The target was the cyanophage baseplate Pam3 plug gp18 domain-containing protein, from unclassified Caudoviricetes.

Target sequence: MAEELNIEGDPLVVEIKDYQIEGFNYRLHSWYSNRLGWNVSIYDTDNVAILTGINLISEFSNLTWKYSRKTHDLFEGDLFLINKQDNYDTPLTSDNFGQDNEWGLFYLTNSDQVDLGINKR

Starting binder sequence: GKKKAKVKVNKKKNSDPAFIYGEDGQDIKQLKVGEEVDVELTEDIPEELIDDPDKMILLPAIIKDENGEEVEVYIIAPIKDVEEEDQ

A model of the two together, with the target as the first chain:
């Protein structure tokens, strides 16, 4: 089952929070800027960078698949940006990302992706 | 016109480093406890933020690299670690 990461999505602050993925803790930064929009970066709990500078755009997006050699030594699934209303004509804005908002960040296992018919290419 | 400031990572229990991101959002440097950087802020610090000086904010800024050249960055730091210079 797909699991949403608990992100508040306040565009005025940088959210730094640890998430357990596949039994290990990872540290995510999420923040918003007018020039770049929403950005996410993944660190370990010692602040060693794993994958930084992920720019979120208003699409159904597998955020980690093309970096799989960096991340799949750590977790086998992928992070996805998903519109919870299944409405990809809605732009991603400063006000509509996060756990309580229309756009969310999800971790999907390989099994989740197969069950949902997601094509990794 | 731009505001000059200093970002200094304070010695506090459980303090995280400050992060410097490039204009593309990539991590380029982390400041450790006791380190500081002089910056030129390119946007105002939002004053309507929650009354928690430990809140992490994003600071669009210009810094000088080791060659003295100006580089646009984003700095992630708590509000309390930012000291605007009095001019």
């Amino acid at each position: 089952m797909a699991e949403e990461l608990n992100i508040e999505g306040d565009p005025l602050v940088v959210e730094i929070k640890d998430y357990q993925i596949e039994g290990f803790n990872y540290r995510l930064h999420s923040w918003y800027s007018n020039r770049l929009g929403w950005n996410v970066s993944i660190y370990d709990t010692d602040n060693v960078a794993i994958l930084t500078g992920i720019n979120l755009i208003s699409e159904f997006s597998n955020l980690t698949w093309k970096y799989s050699r960096k991340t799949h030594d750590l977790f086998e699934g992928d992070l996805f940006l998903i519109n919870k209303q299944d409405n990809y004509d809605t732009p991603l804005t400063s006000d509509n990302f996060g756990q309580d908002n229309e756009w969310g960040l999800f971790y999907l296992t390989n099994s989740d992706q197969v069950d949902l018919g997601i094509n990794k290419r | 016109g731009k505001k000059k400031a200093k970002v200094k990572v304070n010695k506090k229990k459980n303090s995280d480093p400050a992060f410097i991101y490039g204009e593309d959002g990539q991590d380029i440097k982390q400041l450790k406890v006791g380190e500081e950087v002089d910056v030129e802020l390119t946007e105002d610090i939002p004053e309507e933020l929650i009354d928690d000086p430990d809140k992490m904010i994003l600071l669009p800024a210009i810094i000088k690299d080791e060659n003295g050249e100006e580089v646009e960055v984003y700095i992630i730091a708590p509000i309390k670690d930012v000291e605007e210079e009095d001019q």

Every structure and outcome here was predicted by a model, and none was tested experimentally.

The first variant was Q30E+Y74E. Binder Q30 had hydrogen-bonded to the backbone of target N47, while Y74 lay against target W31, S33 and L36 and hydrogen-bonded to S33 and R35. Predicted affinity fell sharply relative to the starting design. No reliable binding pose emerged. Replacing an aromatic ring with a charge beside tryptophan and leucine was plausibly costly, though Q30E may have contributed.

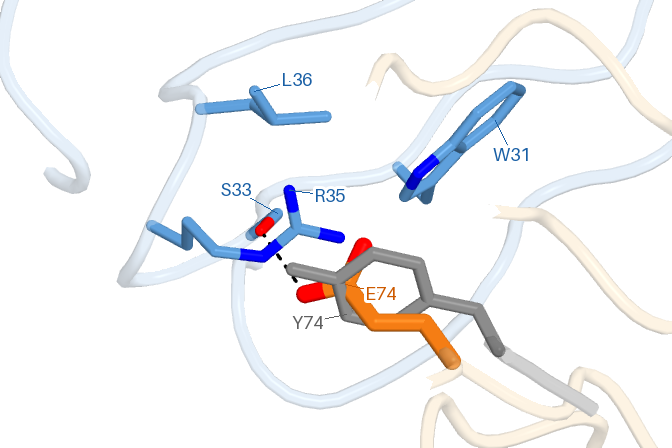
Y74E near target W31, S33, R35 and L36, with the old side chain gray, the new one orange and target residues blue. In every panel, a dashed line is a polar contact in that particular model; the discussion ignores those that don't recur across predictions.

Q26E+Y74S changed the same tyrosine along with binder Q26, which had hydrogen-bonded to target T52. The predicted result was a loss of binding relative to the starting design. E26 only grazed target T52 and G53, and S74 made no lasting contact. Serine kept a hydroxyl but probably lacked the reach and surface of the ring.

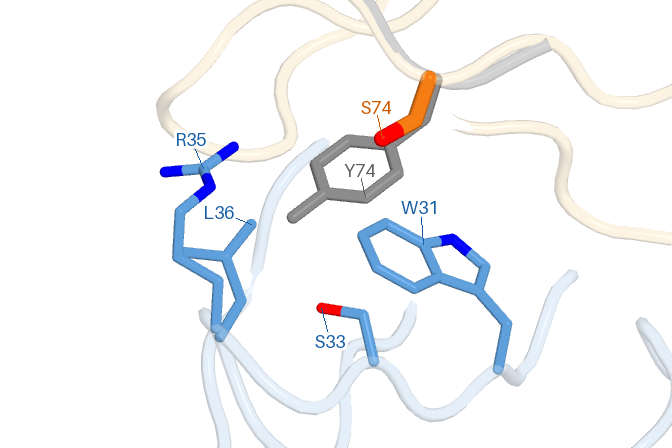
Y74S beside target W31, S33, R35 and L36.

In E23Q+Q30Y, binder E23 had made a backbone hydrogen bond to target R35, and Q30 had bonded to target N47. This variant was predicted to bind more loosely. Q23 still hydrogen-bonded to R35, Y30 rested on N47, and binder I76 reached target W31. Removing a negative charge near arginine, or trading the N47 bond for packing, may have explained the loss.

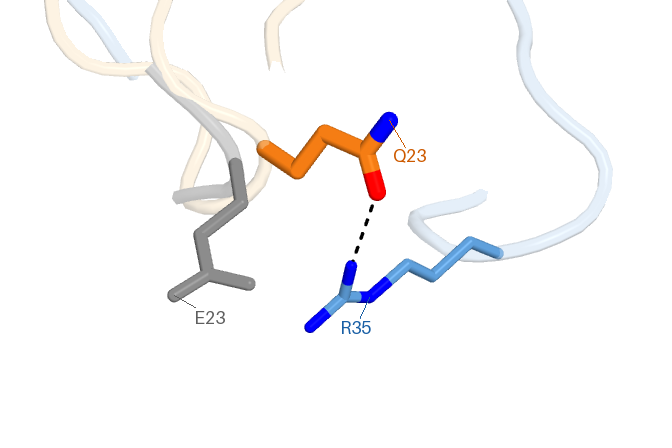
E23Q beside target R35.

D24S+Q26G altered binder D24, which had only brushed target R35 and L36, and Q26, the partner of target T52. Predicted affinity showed no real departure from the running best, still the starting design. Both new residues touched the target only lightly. The Q26 hydrogen bonds thus seemed dispensable here, perhaps because water can satisfy such polar groups nearly as well.

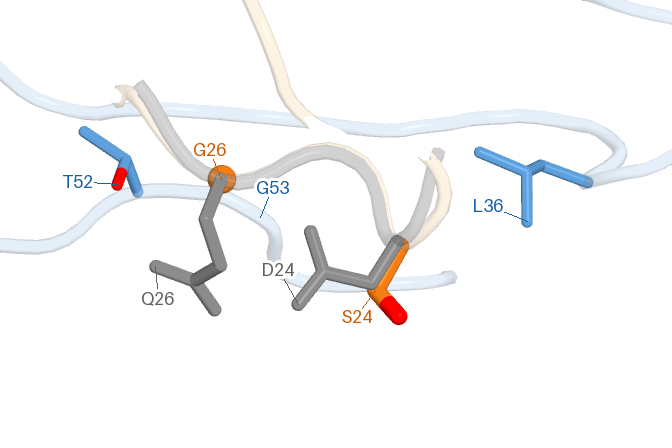
Q26G and D24S near target L36, T52 and G53.

F19L+G25Q replaced binder F19, a strand residue lying on target H29, Y43 and N47, and G25, whose backbone had bonded to that of target G53. The binder showed a large loss of predicted affinity. L19 scarcely reached H29 and Y43. Q25 packed against target L36 and G53 and bonded to N39, but the backbone link disappeared, as did the bonds from binder Y21 to target H29 and from E23 to R35. The new contacts apparently could not repay this wider disruption.

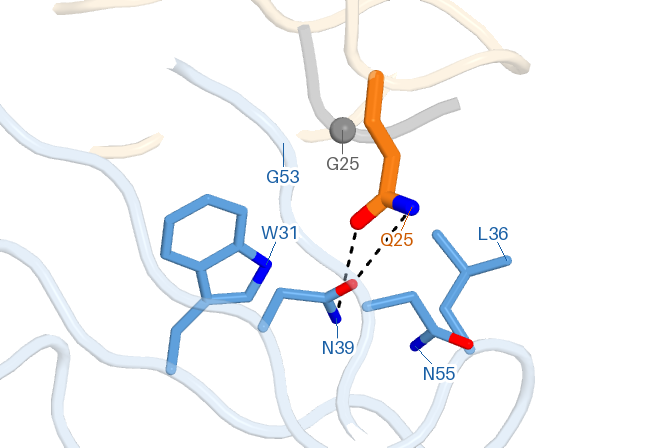
G25Q among target W31, L36, N39, G53 and N55.

Next came K13E+D16M+D27E+E84I. Binder K13 and E84 had no persistent target contacts, D16 skimmed target R27, and D27 packed against and hydrogen-bonded to target Y43 and T52. Predicted affinity rose, and all four mutations were carried forward in the new running best. Binder M16 packed on target I16, E27 preserved the aspartate's contacts, and positions 13 and 84 stayed clear. Elsewhere, binder E23 formed a salt bridge with target R35, Y21 met S41, and I76 met W31. Methionine against isoleucine was a plausible hydrophobic gain, but no mutation was tested alone.

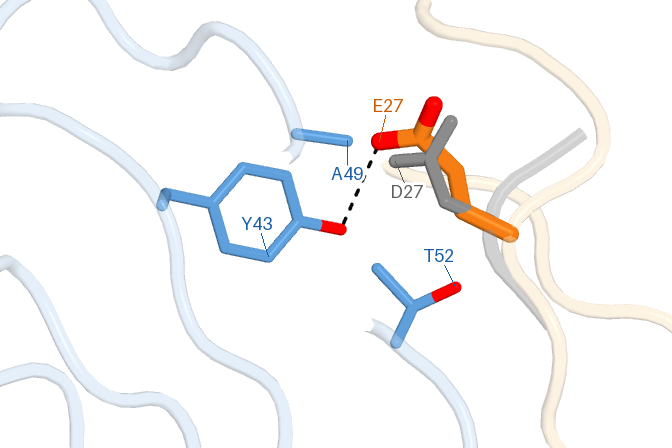
D27E beside target Y43, A49 and T52.

E27Y+L49A changed that new glutamate, bonded to target Y43, and binder L49, which had rested on target L12 and V13. Modelled binding was weaker than for the running best. Y27 packed on target Y43, A49 and T52 but lost the Y43 hydrogen bond. Binder A49 lost contact, although P46 now touched target L12. Either the missing bond or the shortened hydrophobic side chain could have been responsible.

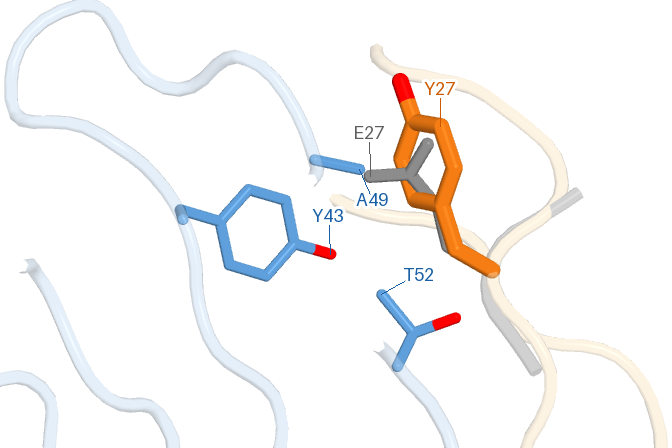
E27Y beside target Y43, A49 and T52.

In G25Y+M56R, binder G25 had offered only its backbone bond to target G53, while M56 had paired backbones with target V14 and packed on V14 and I16. This variant was predicted to bind more tightly and became the running best, with both mutations kept. Y25 retained the G53 bond, added a backbone bond to target T52, packed against W31, R35, L36 and N39, and hydrogen-bonded to S33. R56 kept the backbone pairing and the I16 contact. Binder M16 also gained packing on target R27, and Y74 on R35, while the E23 salt bridge was lost. The tyrosine probably filled space that glycine had left empty, though its effect was not separated from that of M56R.

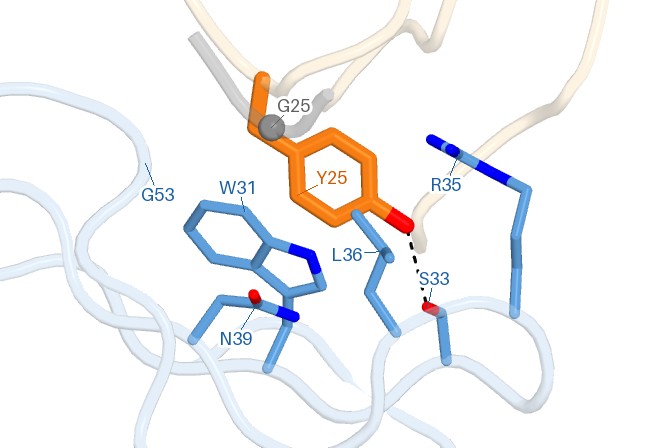
G25Y among target W31, S33, R35, L36, N39 and G53.

F19V+E23D+Q26S+R56K shortened the binder side chains facing target H29 and Y43 (F19), R35 (E23), T52 (Q26), and V14 and I16 (R56). Predicted affinity declined steeply from the running best. The model found no dependable pose, so contacts could not identify a cause. Several small losses of reach may have added up, even with the charges conserved.

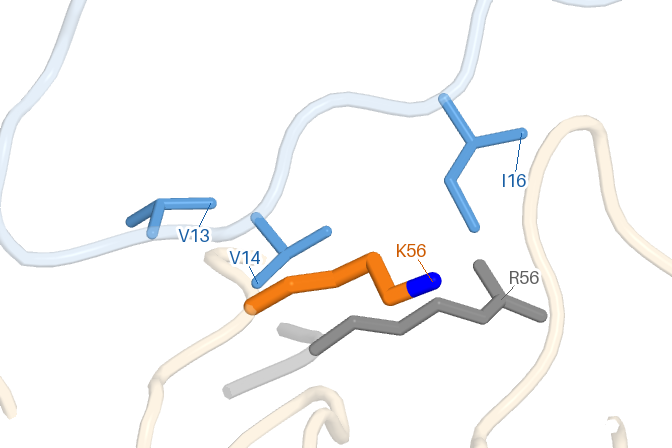
R56K beside target V13, V14 and I16.

Q26A+I76F changed the binder's partner for target T52 and I76, a strand residue resting on target V14. Compared with the running best, this binder lost much of its predicted affinity. Its placement on the target was uncertain. Since glycine had been tolerated at 26 in an earlier background, crowding by the bulkier F76 was the likelier explanation.

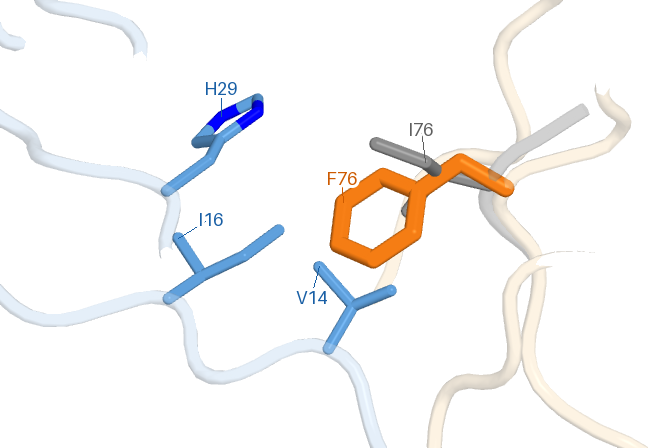
I76F laid onto the earlier design's pose, near target V14, I16 and H29.

M16K+Y25G+E27P+Q30E replaced binder M16, lying on target I16 and R27, Y25, set among target W31, L36 and their neighbours, and E27 and Q30, bonded to target Y43 and N47 respectively. Predicted affinity fell. K16 lost contact, G25 made only glancing contacts, and P27 packed on target T52 without hydrogen bonding. E30 still bonded to N47, and the E23 salt bridge returned. The loss fitted a useful role for M16, Y25 or E27 without distinguishing among them.

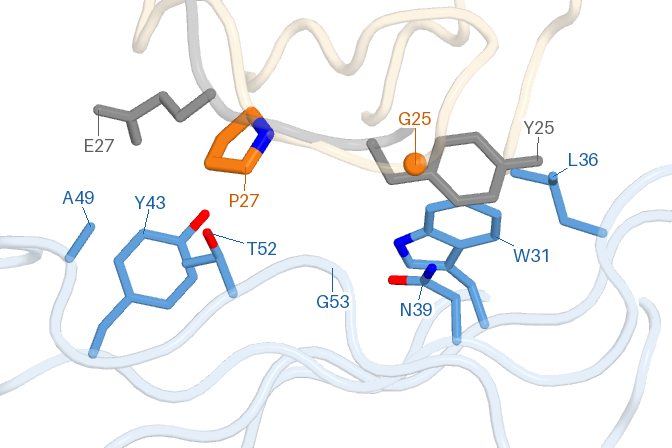
Y25G and E27P among target W31, L36, N39, Y43, A49, T52 and G53.

Q26T+E27V altered adjacent binder loop residues, both bonded to target T52, with E27 also engaging target Y43. The computed result was a large loss of binding. T26 hardly touched T52, V27 kept only its backbone bond, and binder Y25 lost its own bond to T52. Threonine and valine both branch close to the backbone, which may have distorted the loop while leaving Y43 out of reach.

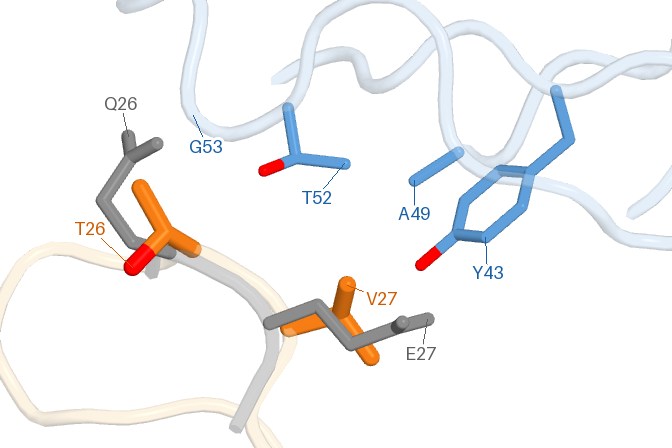
E27V and Q26T near target Y43, A49, T52 and G53.

In F19V+E23L+Y25F+E27L, the original binder residues had engaged target H29 and Y43 (F19), R35 (E23), the W31 and S33 patch (Y25), and Y43 and T52 (E27). The variant was predicted to bind more loosely than the running best. V19 barely reached Y43, and both leucines kept only backbone bonds. F25 retained much of the packing but, lacking a hydroxyl, no longer bonded to S33. Nonpolar replacements seemed a poor match for these partly polar surfaces, although the smaller residue at 19 could also have accounted for the loss.

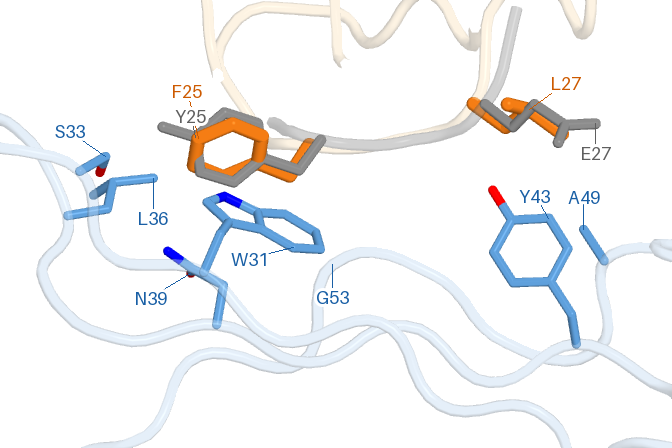
Y25F and E27L among target W31, S33, L36, N39, Y43, A49 and G53.

P17G+F19Y+E27D+Q30M changed binder P17, F19 and Q30, all touching target N47, and E27, the partner of target Y43. Predicted affinity showed a steep decline. G17 lost contact, and M30 packed on N47 without bonding. Y19 added contact with target I16 and a bond to N47, and D27 kept the Y43 bond. However, binder Y25 lost its link to target G53, and Q26 its bonds to T52. Favorable local contacts apparently came with a shifted loop, and replacing rigid proline with glycine may have loosened the binder further.

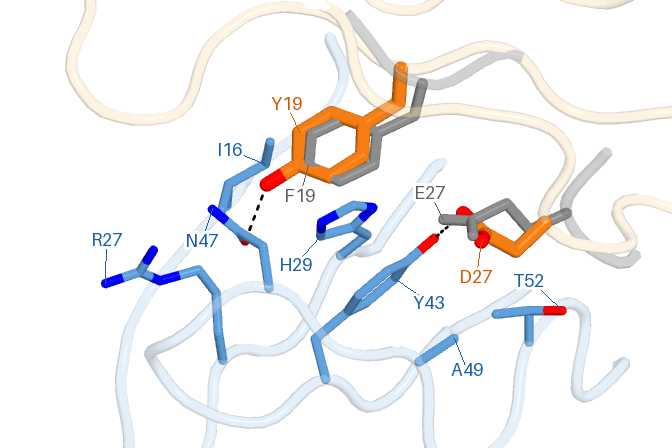
F19Y and E27D among target I16, R27, H29, Y43, N47, A49 and T52.

Q30E+R56Y changed the binder glutamine bonded to target N47 and the arginine lying along target V14 and I16. The binder showed a large drop in predicted affinity. No trustworthy pose was obtained. Flexible methionine and arginine had both fitted at 56, so a rigid ring may have disturbed the backbone pairing. Q30E was also suspect, because glutamate cannot normally donate a hydrogen bond to a backbone carbonyl.

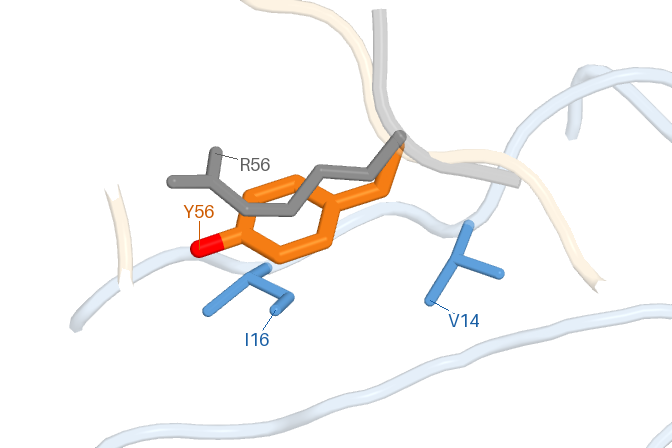
R56Y beside target V14 and I16.

In Y21R+D24N, binder Y21 had packed on target W31 and hydrogen-bonded to H29, S41 and Y43, whereas D24 just grazed target G53. Predicted affinity fell sharply. The model could not settle on a pose. Position 24 had tolerated serine earlier, so Y21R was the more probable cause, with arginine unable to reproduce a flat ring tipped by a well-placed hydroxyl.

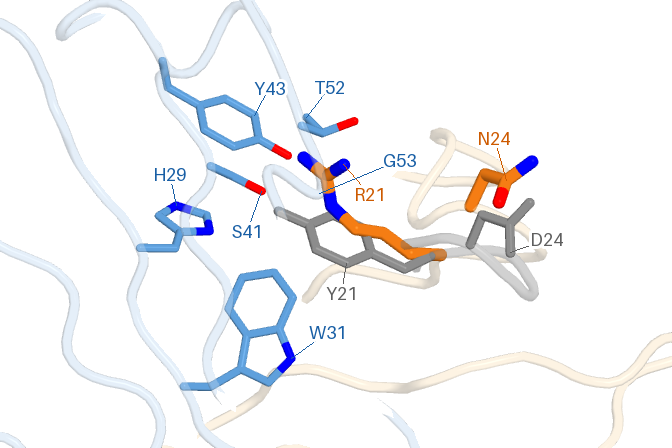
Y21R and D24N laid onto the earlier design's pose, near target H29, W31, S41, Y43, T52 and G53.

P17Q+E23Q+Q30H+I57M altered binder P17 and Q30 at target N47, E23 at target R35, and I57, which lightly touched target L12 and V14. The predicted result was a large loss relative to the running best. Q17 bonded to N47, H30 packed against it, and Q23 and M57 behaved like their predecessors. Binder M16, however, left target I16 and R27, and Y21 lost its bond to H29. Removing the proline may have displaced the neighbouring methionine, though the contacts did not clearly explain so large a drop.

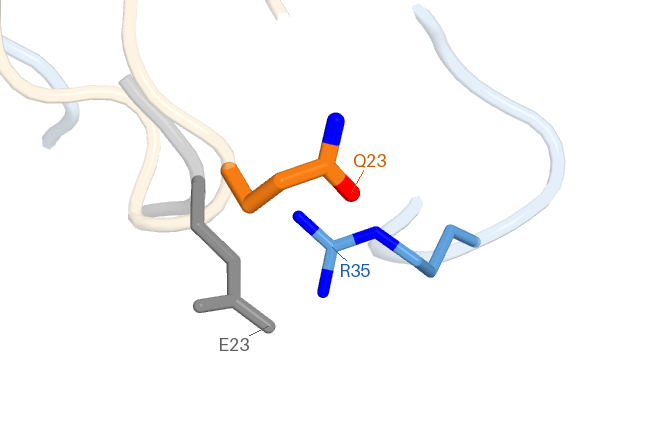
E23Q next to target R35.

The best design overall carried K13E+D16M+G25Y+D27E+M56R+E84I. It had a confidently modelled interface and was predicted to bind better than the starting design.

Final binder sequence: GKKKAKVKVNKKENSMPAFIYGEDYQEIKQLKVGEEVDVELTEDIPEELIDDPDKRILLPAIIKDENGEEVEVYIIAPIKDVEIEDQ

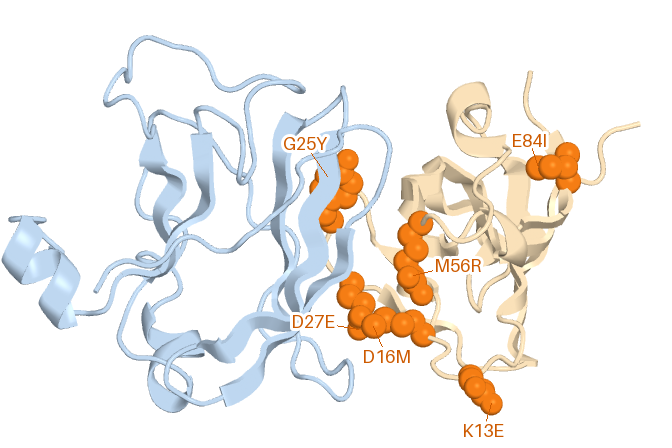
The final complex, with the target pale blue, the binder pale orange and side chains that differ from the start shown as orange spheres.

The predictions favored aromatic binder residues over the target's strand surface: phenylalanine at 19 against H29 and Y43, tyrosine at 21 bonding to H29, S41 and Y43, tyrosine at 25 between W31 and L36 and bonding to S33, and tyrosine at 74 beside R35. They also favored an acidic residue at binder position 27 for target Y43, and intact backbone bonds from the surrounding loop to target R35, T52 and G53. Proline at 17 and glutamine at 30 remained the preferred partners for target N47.

Along the target's hydrophobic stretch from L12 to I16, the favored binder had methionine at 16, leucine at 49, isoleucine at 76 and a long, flexible residue at 56 whose backbone paired with V14. Binder positions 13, 24 and 84 contributed little direct contact.

With the caveat that mutations were always tested in groups, the predictions argued against shrinking or charging the binder's aromatics, replacing the acid at 27, placing rings at 56 or 76, and adding contacts at the expense of the loop's backbone hydrogen bonds.